A binder for this site on a ribosomal protein S18 acetylase RimI-like enzyme from Erwiniaceae has to satisfy several kinds of chemistry at once. The surface combines glutamate-rich helices, a proline-bearing loop, and strands where aromatic rings lie among charged and polar groups. The problem is to cover the greasy parts without burying polar ones unpaired.

The target sequence: MTLILREARQSDVSLLSELGVSTYTHHFKQYWTHREELDEFLKQEYSLQVIESSLTDPSAGWYVVETSFPIGFVKVIWRCSIPGTPLQGTLLKKLYLSEGSTGKNYGQLIFDEVAEMAKERGSDFLWLEVLKENTRARRFYERQGMTFIRDNFYNTATQNVTVHVLGMNL

The starting binder, a 115-residue nanobody: QVQLQESGGGLVQPGGSLRLSCAASGSLNDAGFLGWYRQPPGKQREWVATIDIRDNIEYADSVKGRFAISRDNAKNTVYLQMNDLKPEDTAVYYCNAKSIGGESWGQGTQVTVSS

Predicted starting complex, target first:
């Protein structure tokens, strides 16, 4: 099947909200001790209002990943500093595929397209954060040529979260 | 998203000091990073200082030893003490907070260092 990244439009707000909530919940709910914290995170990331506003923000890019139908989405932030460093580049903020679409090399195709879009926009650096416990995703990104930069630390009200920052020159 | 408001900018002579404050509309307890950036005239915004949730602090080389970042979580406020100011420190200074769910920027406060 041909895979494309289509730039999201305001008509996609409900689709992105549904895909965001379902894919995140499927992959990551086990890392959340308290349902209330997960629900608040999902509202902050994927509510209709948040997505509507983000689609008007020229610093962000949202893309629907499609074959014959939507199977996931991508979010990037085009000029984003790695906190605590002088490094700046395109942040691959979100890359999520529905559960039936994994194992088909789609991740690599999407990653290559994101890297190419970043280059076309004049970025010379691509970076992302991956949850420390998600060793499969880290191995995937390392195979694309990304290397470890630093750890970043976040908290929720009840949990300590560590992410690895990975980056690559474009 | 928490709202951020900077204050404390102004005109100062070289060698002088200023203390910038950044008031948050809500709790900063879950912010992974709190930081200061600046945009010099005609240049791109650049990183100045960051304090993370573990109180690890990093500074840009150009301000090391002269600037000090701190925070007061009880007051939901981040500070930047700027000492030994130089003309090249002239910029609009922005406060930034980054949590696992998002990022917030203030509107900026002008700092002008002029003889």
């Amino acid at each position: 099947m041909t895979l494309i990244l289509r730039e999201a439009r305001q008509s996609d707000v409900s689709l992105l909200s549904e895909l965001g909530v379902s894919t995140y919940t499927h992959h990551f709910k086990q890392y959340w001790t308290h349902r209330e914290e997960l629900d608040e995170f999902l509202k902050q990331e994927y509510s209709l209002q948040v997505i509507e506003s983000s689609l008007t923000d020229p610093s962000a890019g949202w893309y629907v990943v499609e074959t014959s139908f939507p199977i996931g989405f991508v979010k990037v932030i085009w000029r984003c500093s790695i906190p605590g460093t002088p490094l700046q580049g395109t942040l691959l903020k979100k890359l999520y595929l529905s559960e039936g679409s994994t194992g088909k090399n789609y991740g690599q195709l999407i990653f290559d397209e994101v890297a190419e879009m970043a280059k076309e926009r004049g970025s010379d650096f691509l970076w992302l954060e991956v949850l420390k416990e998600n060793t499969r995703a880290r191995r995937f990104y390392e195979r694309q040529g990304m290397t470890f930069i630093r750890d970043n630390f976040y908290n929720t009200a009840t949990q300590n979260v560590t992410v690895h920052v990975l980056g690559m020159n474009l | 998203q928490v709202q951020l408001q900077e204050s404390g900018g102004g005109l100062v002579q070289p060698g002088g000091s200023l203390r910038l404050s950044c008031a948050a509309s809500g709790s900063l307890n879950d912010a992974g990073f709190l930081g200061w950036y600046r945009q010099p005239p005609g240049k791109q915004r650049e990183w100045v200082a960051t304090i993370d949730i573990r109180d690890n602090i990093e500074y840009a080389d150009s301000v090391k030893g002269r600037f000090a970042i701190s925070r007061d979580n009880a007051k939901n406020t981040v500070y930047l003490q700027m000492n030994d100011l130089k003309p090249e420190d002239t910029a609009v200074y922005y406060c930034n907070a980054k949590s696992i769910g998002g990022e917030s920027w203030g509107q900026g406060t002008q700092v002008t260092v002029s003889s």

All structures here are predictions, and every effect on binding is computed from the modelled interface rather than measured. Numbering is sequential along each chain and follows no antibody scheme.

At the start, the binder's framework lies along the target loop from Arg79 to Pro86, using Tyr37, Gln44 and Trp47, with help from Thr50 of CDR2. The three CDRs reach the target strand around Phe153 and Tyr154. Each variant is made from the best design so far, the working design.

The first variant puts tryptophan in place of Lys98, in CDR3, and likely wins on binding against the starting design. The lysine rests only on target Pro83. The indole keeps that contact, adds target Cys80, Leu91, Trp127 and Tyr154, and hydrogen-bonds to the tyrosine, although binder Phe33 loses touch with that residue. A broad ring presumably fills this largely hydrophobic patch better than a slender, charged chain. Trp98 is kept.

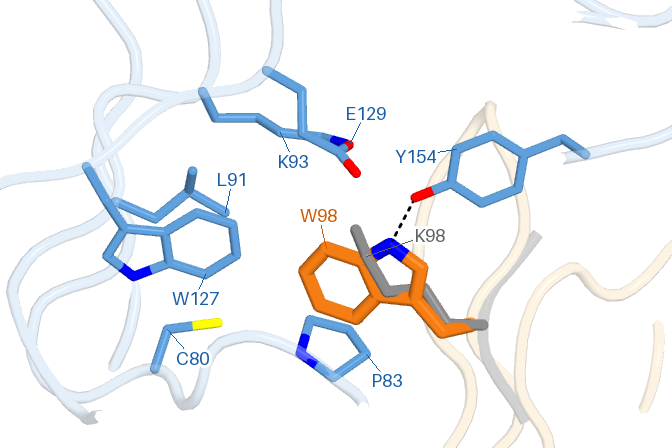
Tryptophan (orange, new) in place of Lys98 (gray, old), with target residues in blue, including Cys80, Pro83, Leu91, Trp127 and Tyr154. Only one of the repeated predictions is pictured each time, with dashes for its possible hydrogen bonds; the description keeps to bonds found in a majority of the models.

With tyrosine in place of Phe33 in CDR1 and aspartate in place of Gly101 in CDR3, predicted binding is weaker than the working design's. Tyr33 adds hydrogen bonds to target Asn152 and the Phe153 backbone, and the binder also gains contacts with target Ser81 and Lys93. Asp101, however, sets a carboxylate against target Glu45. Repulsion may outweigh the gains, but the edits are not tested separately. Both are dropped.

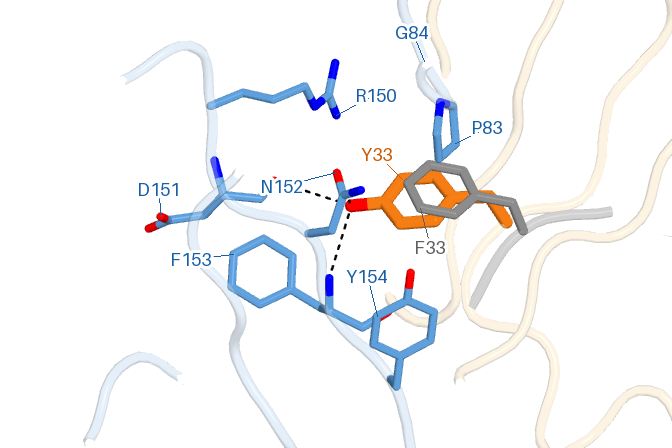
Tyrosine in place of Phe33, with target Pro83, Arg150, Asn152 and Phe153.

The modelled effect of isoleucine in place of Ala31 is neutral. Neither side chain at this CDR1 position holds a lasting contact with the target, so the extra hydrocarbon apparently has nothing to cover. Ala31 stays.

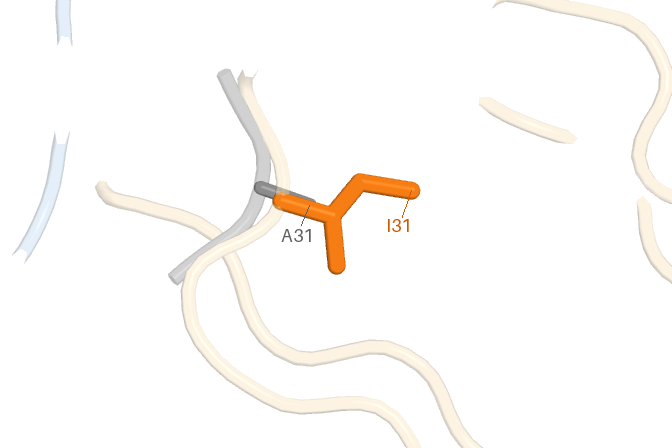
Isoleucine in place of Ala31, with no target residue near enough to draw.

Against the working design, leucine in place of Gly102 likely loses on binding, and heavily. This CDR3 glycine just grazes target Glu45 and Lys93, and with leucine the binder can no longer be placed reliably. A bulky, greasy group may fit poorly beside those charges, or the loop may need glycine's flexibility. Gly102 remains.

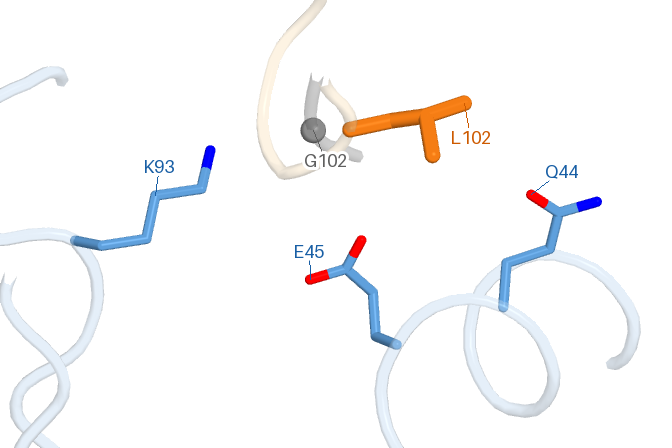
Leucine in place of Gly102, overlaid on the earlier pose beside target Gln44, Glu45 and Lys93.

Leucine in place of Arg54, in CDR2, is predicted to bind more weakly than the working design. Both residues lie against target Phe153, so the contacts do not explain the loss. Arg54 is retained.

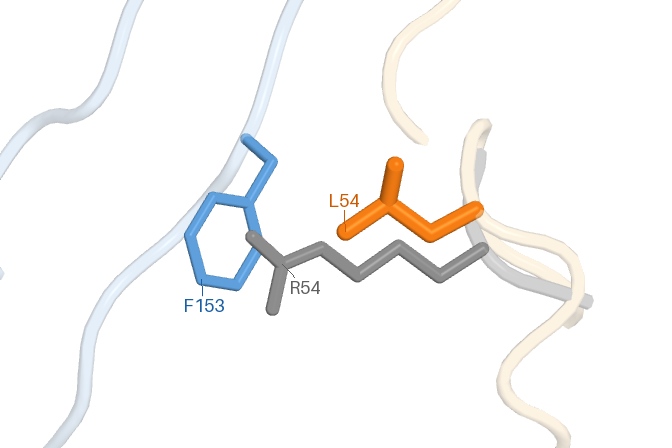
Leucine in place of Arg54, with target Phe153.

The computed effect of alanine in place of Gly32 is strongly negative. The glycine, in CDR1, brushes target Phe153 and Tyr154, and a single added methyl leaves no dependable model of the complex. Space may be tight there, or the backbone may need a conformation that favors glycine. The edit is discarded.

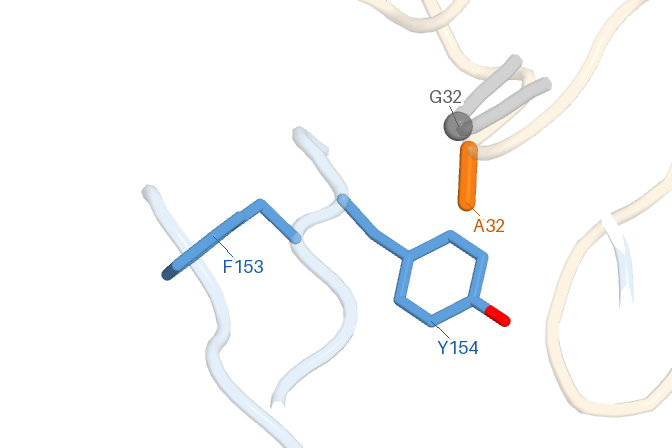
Alanine in place of Gly32, overlaid on the earlier pose beside target Phe153 and Tyr154.

Leucine in place of the same Gly32 likely loses to the working design by a wide margin. Leucine could in principle pack on the target's nearby rings, but again no convincing pose emerges. With both a small and a large side chain failing, the position seems to need glycine, which stays.

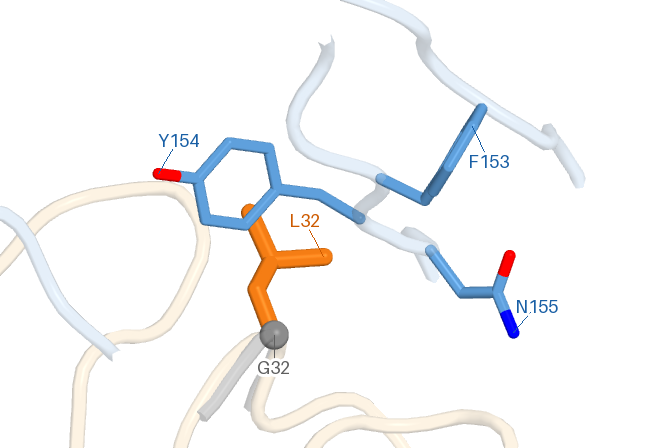
Leucine in place of Gly32, overlaid on the earlier pose beside target Phe153, Tyr154 and Asn155.

Tyrosine in place of Glu58, in CDR2, gives stronger predicted binding than the working design. Old and new residues both sit on target Gly84, so no new partner accounts for the gain. Glycine leaves its backbone exposed, and a flat ring may cover that surface at a lower desolvation cost than a carboxylate. Tyr58 is carried forward.

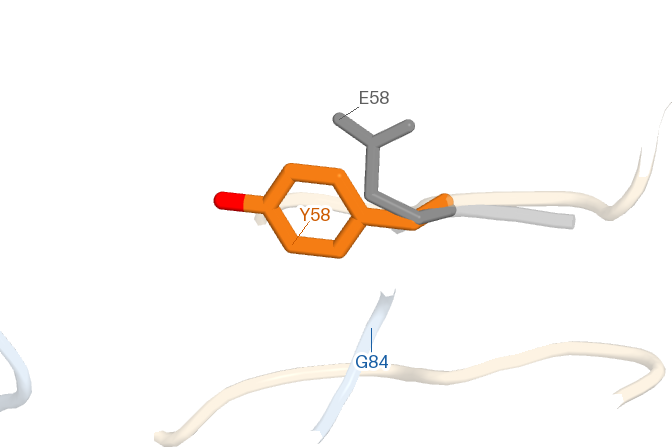
Tyrosine in place of Glu58, with target Gly84.

Arginine in place of Tyr58, together with isoleucine in place of Gly101, has a strongly negative modelled effect. The tyrosine covers target Gly84 and the glycine skims target Phe41 and Glu45, but the variant yields no trustworthy pose to compare. Losing the ring, crowding CDR3, or both could be responsible. Neither edit is kept.

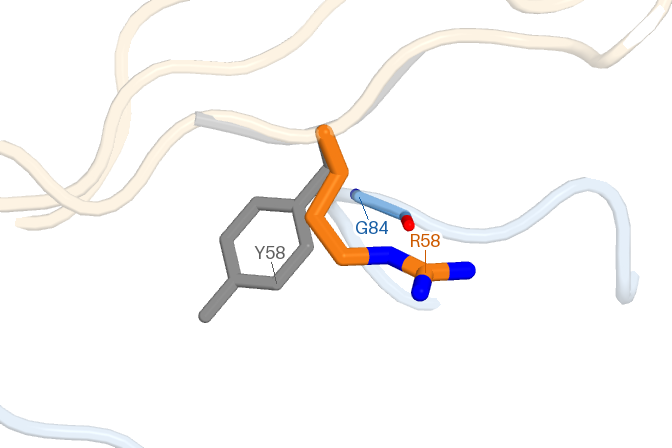
Arginine in place of Tyr58, overlaid on the earlier pose beside target Gly84.

A variant with glycine in place of Asp30 and leucine in place of Ile100 likely wins on binding against the working design. In CDR1, Asp30 hardly reaches target Tyr154 and Asn155, whereas Gly30 makes a main-chain hydrogen bond with the Asn155 backbone. In CDR3, Leu100 keeps the isoleucine's contacts with target Tyr154 and Val161 and recovers one with Phe41, seen in the starting design. Glycine may let its loop approach the strand, and leucine's branching may better suit the aromatic patch. The credit cannot be divided, and both are adopted.

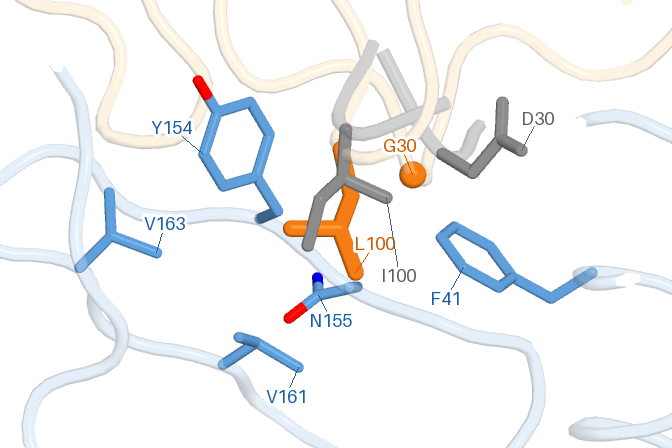
Leucine in place of Ile100 and glycine in place of Asp30, with target Phe41, Tyr154, Asn155 and Val161.

With proline in place of Gly101, expected binding is far weaker than the working design's. The glycine lightly touches target Phe41, Glu45 and Lys93, while the proline variant finds no reliable placement. Proline restricts the backbone and removes its amide hydrogen, either of which could disturb CDR3. Gly101 stays.

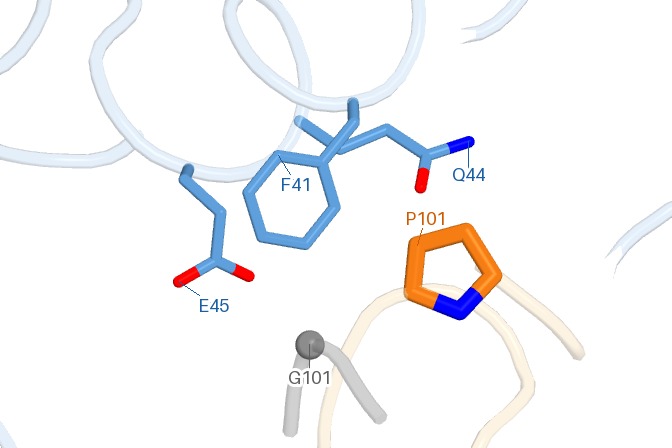
Proline in place of Gly101, overlaid on the earlier pose beside target Phe41, Gln44 and Glu45.

The predicted effect of aspartate in place of Phe33 is positive. The ring lies against target Pro83, Arg150 and Asn152; aspartate keeps the proline contact and forms a salt bridge with Arg150. Nearby, binder Asn29 hydrogen-bonds to the backbone of target Glu37, and binder Ala31 pairs backbone to backbone with target Asn155. Binder Tyr37 regains target Ser81, while binder Gln44 and Leu100 lose packing on target Arg79 and Val161, respectively. A short, complementary charge seems to let CDR1 settle against the target. Asp33 joins the working design.

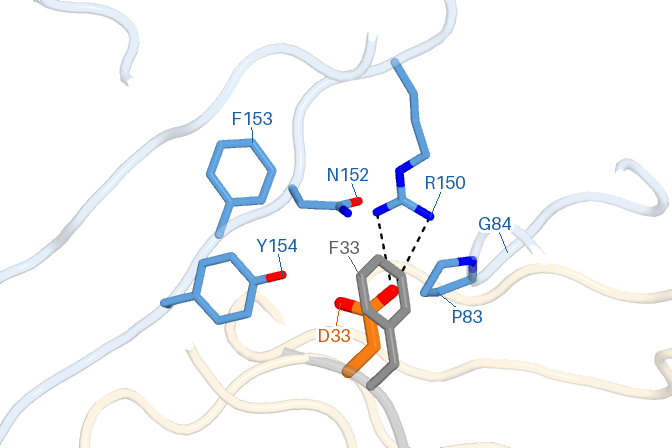
Aspartate in place of Phe33, with target Pro83, Arg150 and Asn152.

Against the working design, threonine in place of Ser99 combined with proline in place of Gly101 likely loses on binding. Binder position 99 gives up its faint contact with target Tyr154, and Pro101 leaves the glycine's neighbors to graze target Ile77. The hydrogen bonds from binder Asn29 and Ala31 disappear, as does the packing of Leu100 on target Phe41, suggesting a disturbance that spreads beyond CDR3. Both edits are dropped.

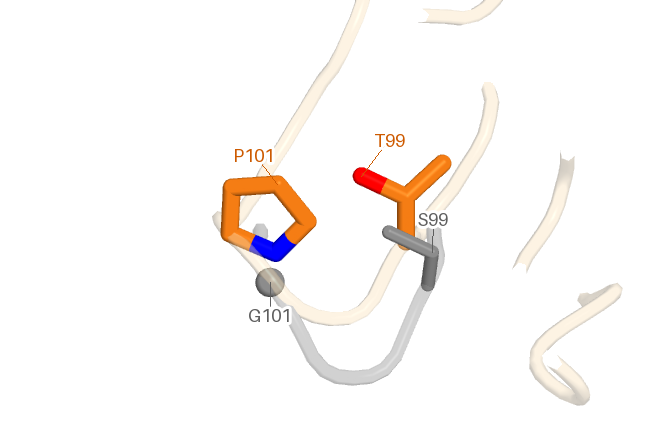
Proline in place of Gly101 and threonine in place of Ser99, with the old binder overlaid on the new pose and no target residue near enough to draw.

Threonine in place of Asn29, in CDR1, is computed to be about equivalent to the working design. It trades the hydrogen bond to target Glu37 for packing on target Trp32 and Phe41 and a bond from its own backbone to target Gln44. The exchange appears to balance, and Asn29 stays.

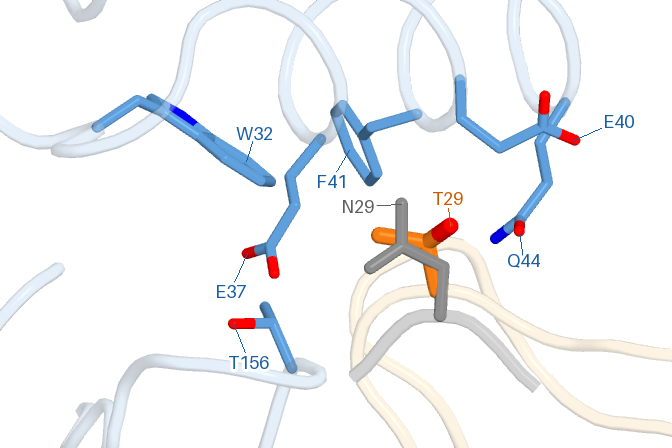
Threonine in place of Asn29, with target Trp32, Glu37, Phe41 and Gln44.

The modelled effect of threonine in place of Ser99, on its own, is neutral. Either residue only brushes target Tyr154, and the bond from binder Asn29 to target Glu37 is lost without evident cost. This points to proline as the likelier cause of the earlier pair's loss. Ser99 is retained.

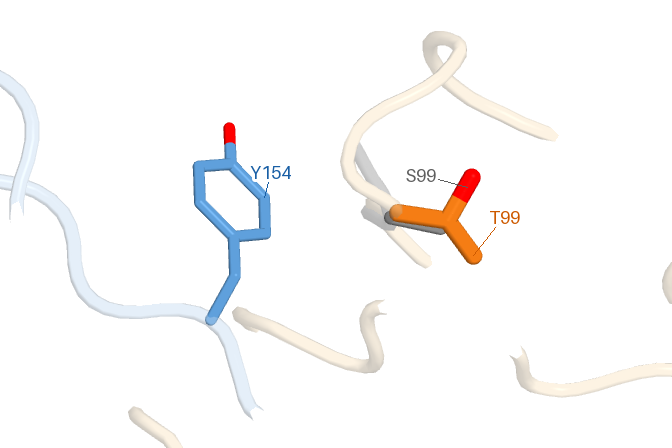
Threonine in place of Ser99, with target Tyr154.

Glutamate in place of Asp33 likely loses on binding against the working design. The contact with target Pro83 and the salt bridge to Arg150 survive, but binder Asn29 and Ala31 lose their hydrogen bonds to the target backbone. The extra methylene plausibly holds CDR1 too far out, so length appears to matter as well as charge. Asp33 stays.

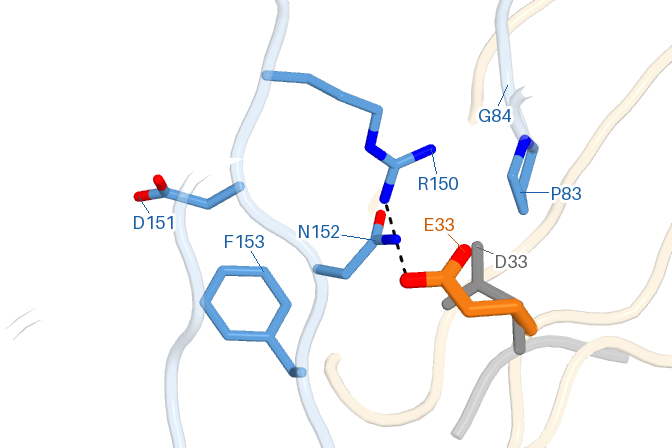
Glutamate in place of Asp33, with target Pro83, Arg150 and Asn152.

The best design overall carries Gly30, Asp33, Tyr58, Trp98 and Leu100. Its interface is modelled with confidence, and it is predicted to bind far better than the start.

Its sequence: QVQLQESGGGLVQPGGSLRLSCAASGSLNGAGDLGWYRQPPGKQREWVATIDIRDNIYYADSVKGRFAISRDNAKNTVYLQMNDLKPEDTAVYYCNAWSLGGESWGQGTQVTVSS

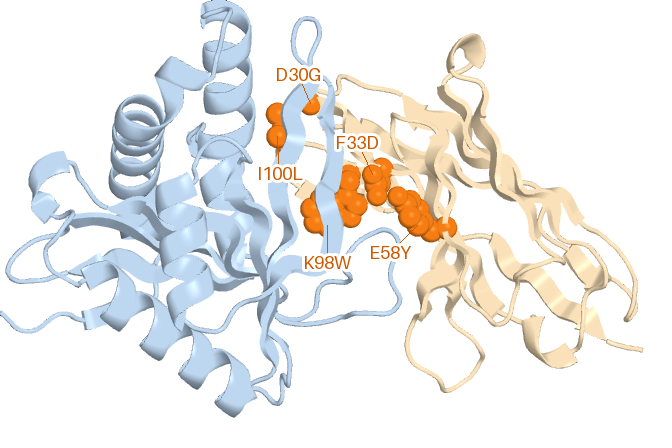
The whole final complex, target pale blue and binder pale orange, with side chains that differ from the start as orange spheres.

For this target, the predictions favor a large aromatic at binder position 98, against target Cys80, Pro83, Leu91 and Trp127, and a short acid at 33 to pair with target Arg150. They favor tyrosine at 58, which ends up against target Gly84 and Arg150. Glycine at 30 and leucine at 100 are supported as a pair: the backbone of binder residues 30 and 31 bonds to target Asn155, while the leucine covers target Phe41 and Tyr154 and bonds through its backbone to target Lys93. Binder Tyr37, Gln44, Trp47 and Thr50 hold the target loop, and binder Ile53 and Arg54 lie on target Phe153, though of these only Arg54 is tested.

The predictions argue against replacing binder Gly32 or Gly102, and every variant that alters Gly101 also fares worse, so a glycine with few contacts is no sign of spare room. They also disfavor lengthening the acid at 33, putting leucine at 54 and, less certainly, bringing a negative charge up to target Glu45.